Reading a Small Helical Binder Against a Strand-Rich Bacterial Protein

How does a small helical protein hold on to a surface made mostly of short side chains? The target is a DUF3060 domain-containing protein from Microbacterium, and the site in question is a run of strands and the loops between them. Alanine, glycine and valine dominate it, so there are few deep pockets and little for a large side chain to grip. A few charged residues sit among them, and any binder group that covers one must either pair with it or leave it without a partner. The binder is a 66-residue helical miniprotein. Nothing here comes from the bench: the structures are computed, and each outcome is a prediction model's own judgement of the interface.

Target sequence: MTVDPNPSTPAADPGSLSCGDGGSQSVSGSEQTVRVTGTCAELTVSGSALTVDASTATVGTLRISGDRARVVAGGIEVLVVQGNDGAVESAAGIGSVDLSGDRTTVQAAGAIAAATVRGQDNAVRAVGGIGSMTVEGRGNQVG

Starting binder sequence: SPFFNALHEAVDELKRRFPGYSNAELADLVLAELRRQGHSPADMFRNTESLEPAVDGVIERLEAAA

The two are predicted to dock like this:
């Protein structure tokens, strides 16, 4: 471990990525657990069965396009989910949710200002309530 | 997650006590109180025991402001 070839986070530990102050990060691969820190302008999660612990990060745009992703974030401004069988948790509110995958759960500890859900069998819940909703597809539970 | 269920229940209880506050306001107050009492977001997802002291703190602050 005398050399870390990852140029975007030269001080980061293995399995950990930092957005710094307003940078962006991308997590890919399969069946891995990755910790993300900092203030992320964009965080992209693409792959299979990825677990992303961003509980100490705030994320501008969180994009998920893989399957079975599990993401926890400290806060999210924009959430876009196109994968299936996912789980996303925010320790604060979420500005907007655009969910077009299936069998995905989104939970926010604060409010969700706007939720658009177009897939099947999804669940979107916010302790602080959901301001506006557009729900299409079947089996979705939004509230 | 047991945390989200417990938080929903806490906010429902606070709403009954303080009906003039929205769920969004009450949720934010509980989350702020958790941080004030030294709990990180990561800790919140793992441990629901912190919610009772946080709710008690919110009640105390709202009653003092009344």
């Amino acid at each position: 471990m005398t050399v870390d070839p990852n140029p975007s986070t030269p001080a980061a530990d293995p399995g950990s990525l930092s957005c710094g102050d307003g940078g962006s990060q991308s997590v890919s691969g399969s069946e891995q657990t990755v910790r993300v820190t900092g203030t992320c302008a964009e965080l992209t999660v693409s792959g299979s069965a990825l677990t992303v612990d961003a509980s100490t990060a705030t994320v501008g745009t969180l994009r998920i396009s893989g399957d079975r992703a599990r993401v926890v974030a400290g806060g999210i401004e924009v959430l876009v989910v196109q994968g299936n069988d996912g789980a996303v948790e925010s320790a604060a509110g979420i500005g907007s949710v655009d969910l077009s995958g299936d069998r995905t759960t989104v939970q926010a500890a604060g409010a969700i200002a706007a939720a658009t859900v177009r897939g099947q069998d999804n669940a979107v819940r916010a302790v602080g309530g959901i301001g506006s909703m557009t729900v299409e597809g079947r089996g979705n539970q939004v509230g | 997650s047991p945390f989200f269920n417990a938080l929903h229940e806490a906010v429902d209880e606070l709403k009954r006590r303080f009906p003039g506050y929205s769920n969004a306001e009450l949720a934010d107050l509980v989350l702020a109180e958790l941080r004030r009492q030294g709990h990180s977001p990561a800790d919140m997802f793992r441990n629901t025991e912190s919610l009772e002291p946080a709710v008690d703190g919110v009640i105390e602050r709202l009653e003092a402001a009344a």

Where does the starting binder touch? On its helix 1, F4 lies against target E89, Q107, A108 and A109, while L7, H8 and V11 reach target V127. On helix 2, A24 makes a backbone-to-backbone hydrogen bond with target G128, N23 rests on that same glycine, A27 meets V127 and L31 meets A109. On helix 3, F45 covers target V72, E89 and A91. This is the first template, and each variant is compared with the template of its moment.

What if the histidine facing V127 becomes acidic, and a distant serine becomes aromatic? The variant carries H8E on helix 1 and S50F on helix 4.

Result: predicted binding is sharply reduced, and the template stays. H8 had packed against target V127, whereas S50 had no steady target contact. The variant has no reliable modelled placement, so its new contacts can't be read. A negative charge facing a greasy valine is a likely problem, but the pair of mutations was not separated.

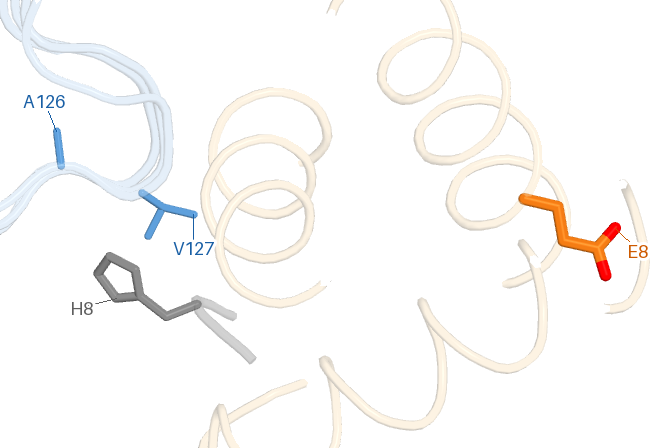
H8E, with the old side chain in gray, the new one in orange and target A126 and V127 in blue, laid onto the earlier design's pose. Dashes in these pictures mark polar contacts in a single prediction; the text goes by what most predictions agree on, which may be fewer bonds.

Can the aromatic ring at position 4 carry a hydroxyl? Here F4Y on helix 1 is joined by D28Y on helix 2 and P41H on helix 3.

Result: the variant scores far below the template, which is kept. F4 had covered target E89, Q107, A108 and A109; D28 only grazed G110, and P41 only grazed S55 and A91. No trustworthy pose replaces those contacts. Tyrosine brings extra polarity to a largely greasy contact, which may hurt, though any of the three mutations could be responsible.

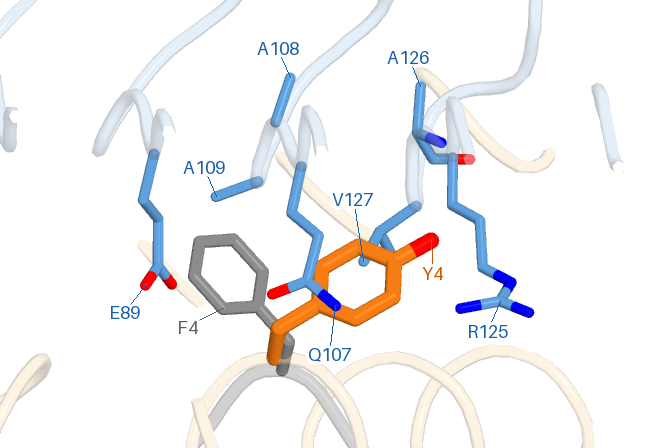
F4Y beside target E89, Q107, A108, A109, R125, A126 and V127.

What do flexible methionines do in place of phenylalanines, with a tryptophan added at the helix 2 contact? The mutations are F3M, A24W and F45M.

Result: the modelled interaction gets much weaker, so the template is unchanged. Before, F45 packed on target V72, E89 and A91, A24 sat close against G128 with its backbone hydrogen bond, and F3 made only a marginal contact with A109. The variant's placement is too uncertain to show what became of them. Tryptophan's bulk at the close A24 contact is one plausible cause, not an isolated one.

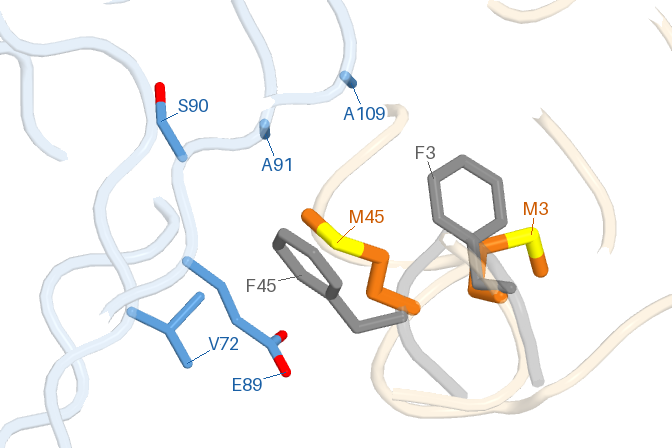
F45M and F3M, with target V72, E89, S90, A91 and A109 drawn.

Can mutations that never touch the target matter? N5P falls near the start of helix 1 and T48V on helix 4.

Result: the variant scores above the template and replaces it, so P5 and V48 are carried forward. Neither position has a steady target contact before or after. The contacts therefore don't explain the gain; an effect on the binder's own fold is possible, and the two mutations can't be ranked against each other.

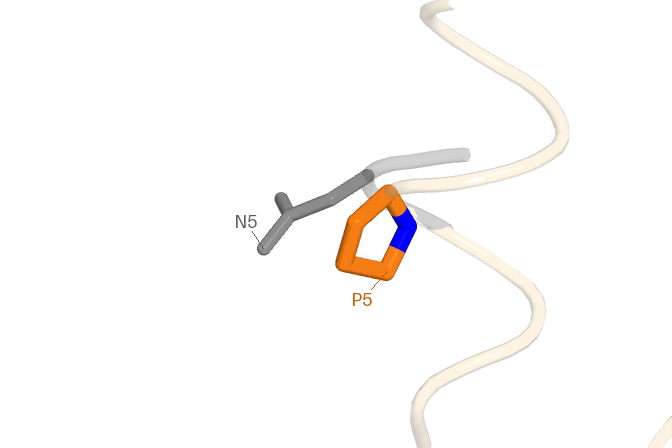
N5P, at a position with no target residue close enough to be drawn.

What if both large aromatic contacts gain a hydroxyl together? The new template receives F4Y on helix 1 and F45Y on helix 3.

Result: predicted binding falls a long way, and the template with P5 and V48 remains. In it, F4 still covers target E89, Q107, A108 and A109, and F45 lies on S55, V72, E89, S90 and A91. The variant gives no dependable pose. Added polarity at two mostly buried rings is a reasonable suspect, but the blame can't be divided between them.

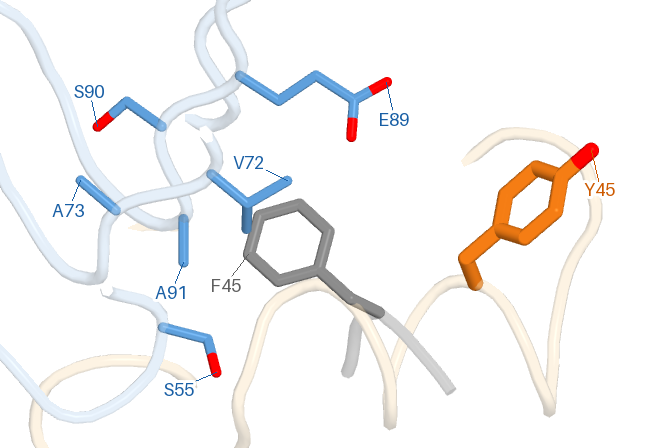
F45Y near target S55, V72, A73, E89, S90 and A91, laid onto the earlier design's pose.

Does a slightly larger greasy side chain on helix 1 help if it points away from the target? A10V tests this alone.

Result: predicted binding is essentially unchanged, and A10 stays in the template. Neither the alanine nor the valine has a steady target contact. The small change in size is apparently tolerated here.

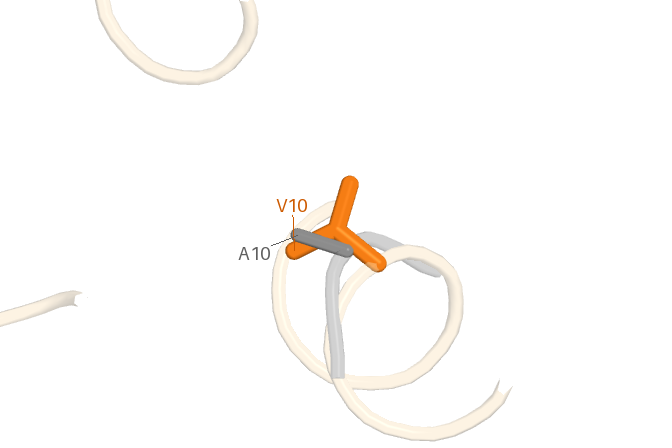
A10V, where no target residue lies close enough to be drawn.

What happens when three contacts along helices 1 and 2 are resized at once? The variant combines H8I, A27G and L31F.

Result: it scores far below the template, which is retained. H8 and A27 had both packed on target V127, and L31 on A109. None of the replacements has a confident modelled position. Changing size at several neighbouring contacts may spoil their fit, but this variant alone can't say which change matters most.

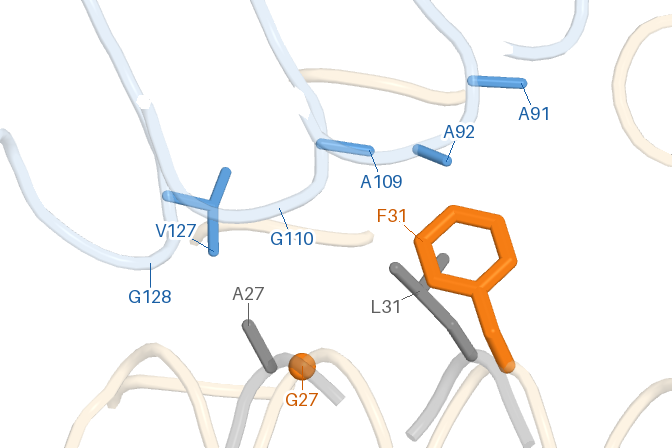
L31F and A27G, with target A91, A92, A109, G110, V127 and G128 drawn.

Is methionine special at position 44 of helix 3, or will another greasy side chain do? M44L is the only mutation.

Result: the two designs score about the same, and M44 is kept. The methionine only brushes target A91, and the leucine has no steady target contact. With so little contact at stake, a neutral swap between two hydrophobic side chains is unsurprising.

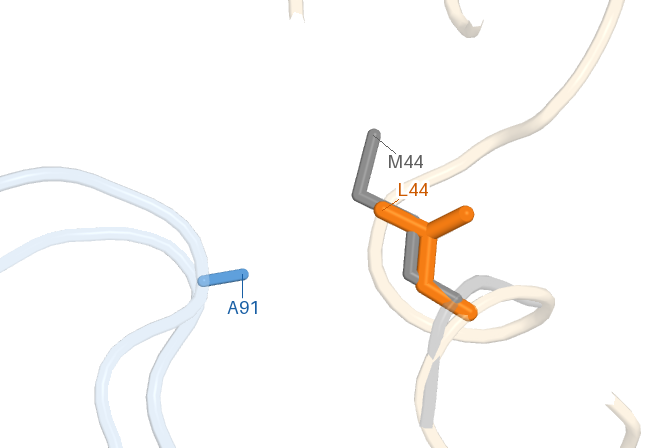
M44L, with target A91 drawn.

Can the helix 1 and helix 2 contacts accept more polar groups? H8Q and A24D are combined with Q37R, the last at a position with no steady target contact.

Result: the modelled interaction becomes much weaker, and the template stands. H8 had packed on target V127, and A24 had both packed on G128 and made a backbone hydrogen bond with it. Those contacts have no reliable counterpart in the variant. Aspartate puts charge and extra size where alanine fitted closely, a likely but unisolated difficulty.

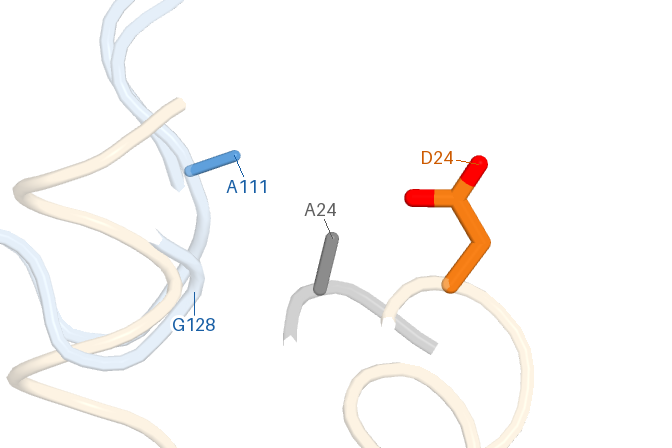
A24D beside target A111 and G128, laid onto the earlier design's pose.

How much can one methyl group matter? A27G, on helix 2, removes just that from the template.

Result: predicted binding is greatly reduced, so A27 stays. This time the mutation stands alone, and the loss belongs to it. A27 had packed on target V127; glycine has no side chain to do so, and it also tends to loosen helices. Either effect could contribute, since no confident pose remains to tell them apart.

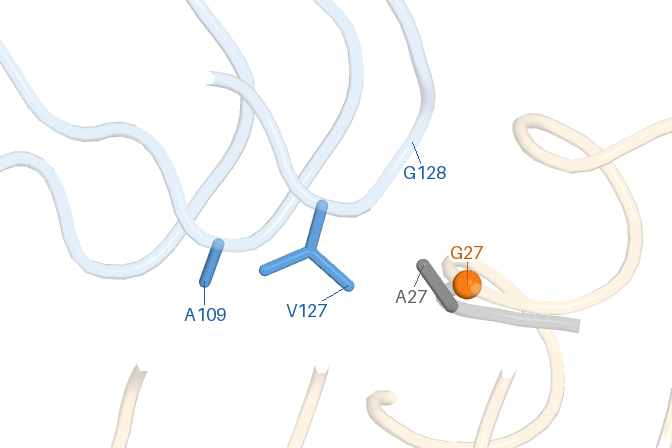
A27G, with target A109, V127 and G128 drawn.

If removing that methyl is one test, what does a long, positively charged side chain do at the same place? The single mutation is A27R.

Result: the variant again scores far below the template, and the alanine is retained. A27's contact with target V127 is not replaced by any trustworthy arrangement. Arginine is both large and charged beside a hydrophobic valine, so crowding and poor chemical match are both plausible.

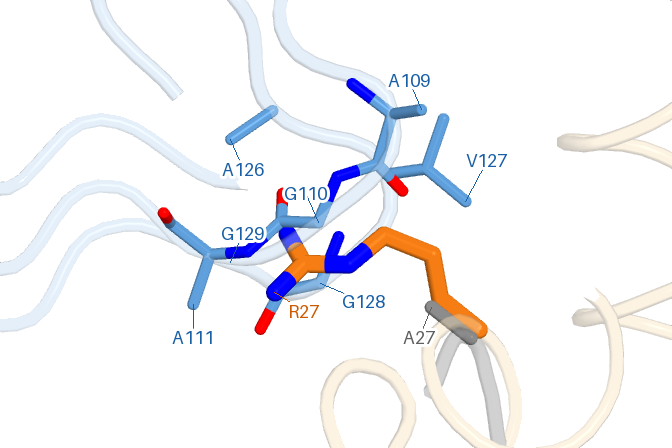
A27R near target A109, G110, A111, A126, V127, G128 and G129, laid onto the earlier design's pose.

Must the helix 3 contact be aromatic? F45L trades the ring for a smaller greasy side chain, with nothing else altered.

Result: predicted binding is improved, and L45 joins P5 and V48 in the template. F45 had touched target S55, V72, E89, S90 and A91, whereas L45 packs only on A91. Fewer contacts accompany a better score, so the contact list doesn't explain the gain. A less crowded fit is possible.

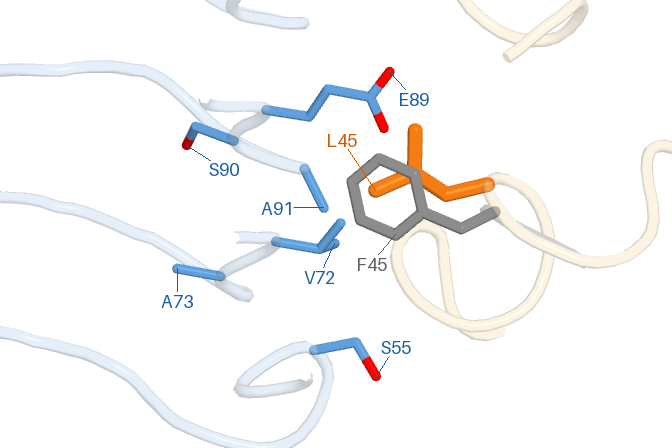
F45L, with target S55, V72, A73, E89, S90 and A91 drawn.

What if acids replace the contacts at positions 4 and 24, while the new leucine changes shape? The mutations are F4E, A24E and L45I.

Result: the modelled interaction weakens severely, and the template holds. F4 had covered target E89, Q107, A108 and A109, A24 had met G128, and L45 had packed on A91. No replacement pose is dependable. An acid at position 4 would sit near acidic E89, where like charges repel, but the other mutations may also contribute.

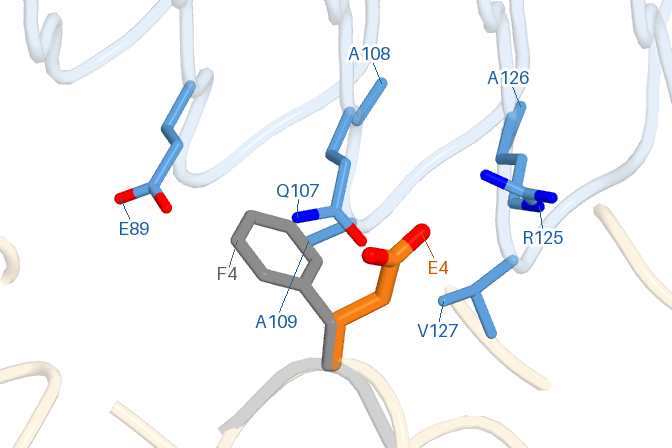
F4E near target E89, Q107, A108, A109, R125, A126 and V127, laid onto the earlier design's pose.

Would the opposite charge at position 4 fare differently next to E89? F4K is combined with N23A and L31F on helix 2.

Result: predicted binding is again far lower, and the template is unchanged. The mutations affect F4's broad contact, N23's packing on target G128 and L31's packing on A109, with no confident new placement. Lysine could in principle attract E89, but it gives up the ring that covered the neighbouring alanines. That may outweigh the attraction, though three mutations share the result.

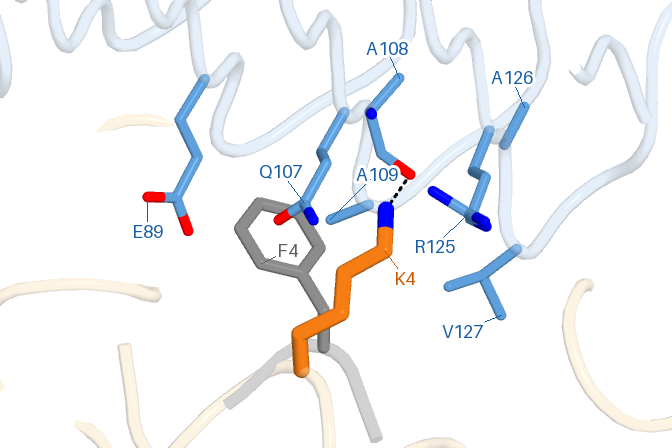
F4K, with target E89, Q107, A108, A109, R125, A126 and V127 drawn.

Can position 4 use a still larger aromatic? F4W arrives with L29A on helix 2 and S50F on helix 4.

Result: the variant scores above the template, and all three mutations are carried forward. W4 keeps the packing on target E89, Q107, A108 and A109, adds V127, and forms a hydrogen bond to E89. In exchange, the binder's S1 loses its backbone hydrogen bond to E89. Positions 29 and 50 have no steady target contact before or after. The wider contact at W4 is a plausible source of the gain, but not a proven one.

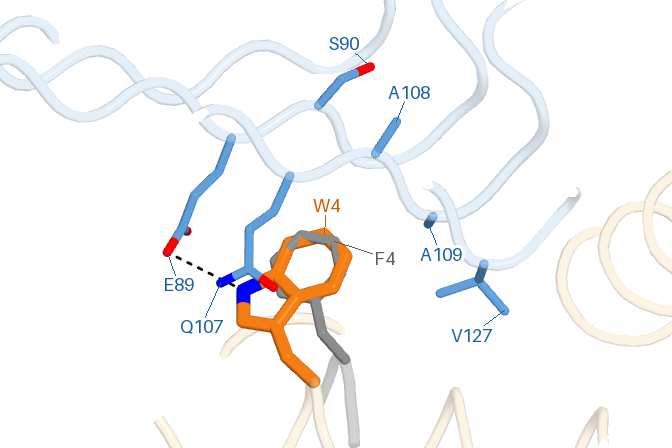
F4W, with target E89, S90, Q107, A108, A109 and V127 drawn.

Can tyrosine stand in for that tryptophan? W4Y comes with L7V on helix 1 and P41G on helix 3.

Result: predicted binding drops far below the template, which keeps W4, L7 and P41. Y4 packs on target Q107, A108, R125, A126 and V127, but loses its contact with E89, hydrogen bond included, and with A109. V7 keeps V127 and loses A109, as a shorter side chain might. G41 only skims S55. S1 regains hydrogen bonds to E89 and F3 packs on A91, yet these gains don't rescue the score.

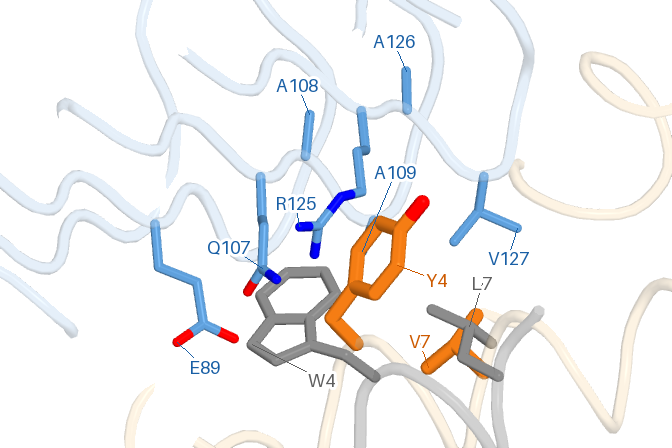
W4Y and L7V near target E89, Q107, A108, A109, R125, A126 and V127.

The best design is therefore the template that entered this last comparison, carrying F4W, N5P, L29A, F45L, T48V and S50F. It scores far above the starting binder, with a confident predicted interface. In that model, R46, never mutated, also forms a salt bridge with target D53, and M44 packs on A91.

Final binder sequence: SPFWPALHEAVDELKRRFPGYSNAELADAVLAELRRQGHSPADMLRNVEFLEPAVDGVIERLEAAA

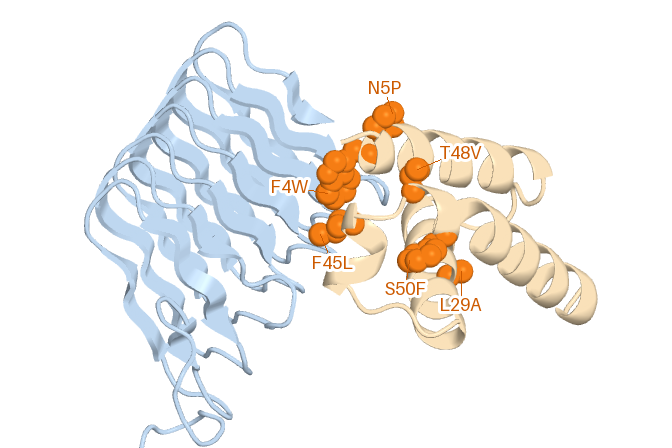
The whole final complex, with the target in pale blue, the binder in pale orange and the changed side chains as orange spheres.

What, then, does this target want from a binder? The predictions favor a broad aromatic at position 4, over target E89, Q107, A108 and A109. Phenylalanine serves and tryptophan appears in the best design, while tyrosine, glutamate and lysine appear only in losing variants, always in company. The firmest lesson is at position 27: keep alanine against V127, because glycine and arginine each fail alone. At position 45, leucine beats phenylalanine in a clean comparison; methionine, tyrosine and isoleucine lose only alongside other mutations, so their verdict is open.

Elsewhere the advice is more cautious. Keep A24 small beside G128, and keep L7 and L31 as leucines reaching A109. Keep H8 against V127 and N23 against G128, since every variant that changes them loses, though never alone. Be wary of placing charge or extra bulk where the helices lie close to alanine, valine and glycine. Finally, don't judge a mutation by its contact count alone: positions 5 and 48 improve the prediction together without touching the target, and L45 improves it while touching less.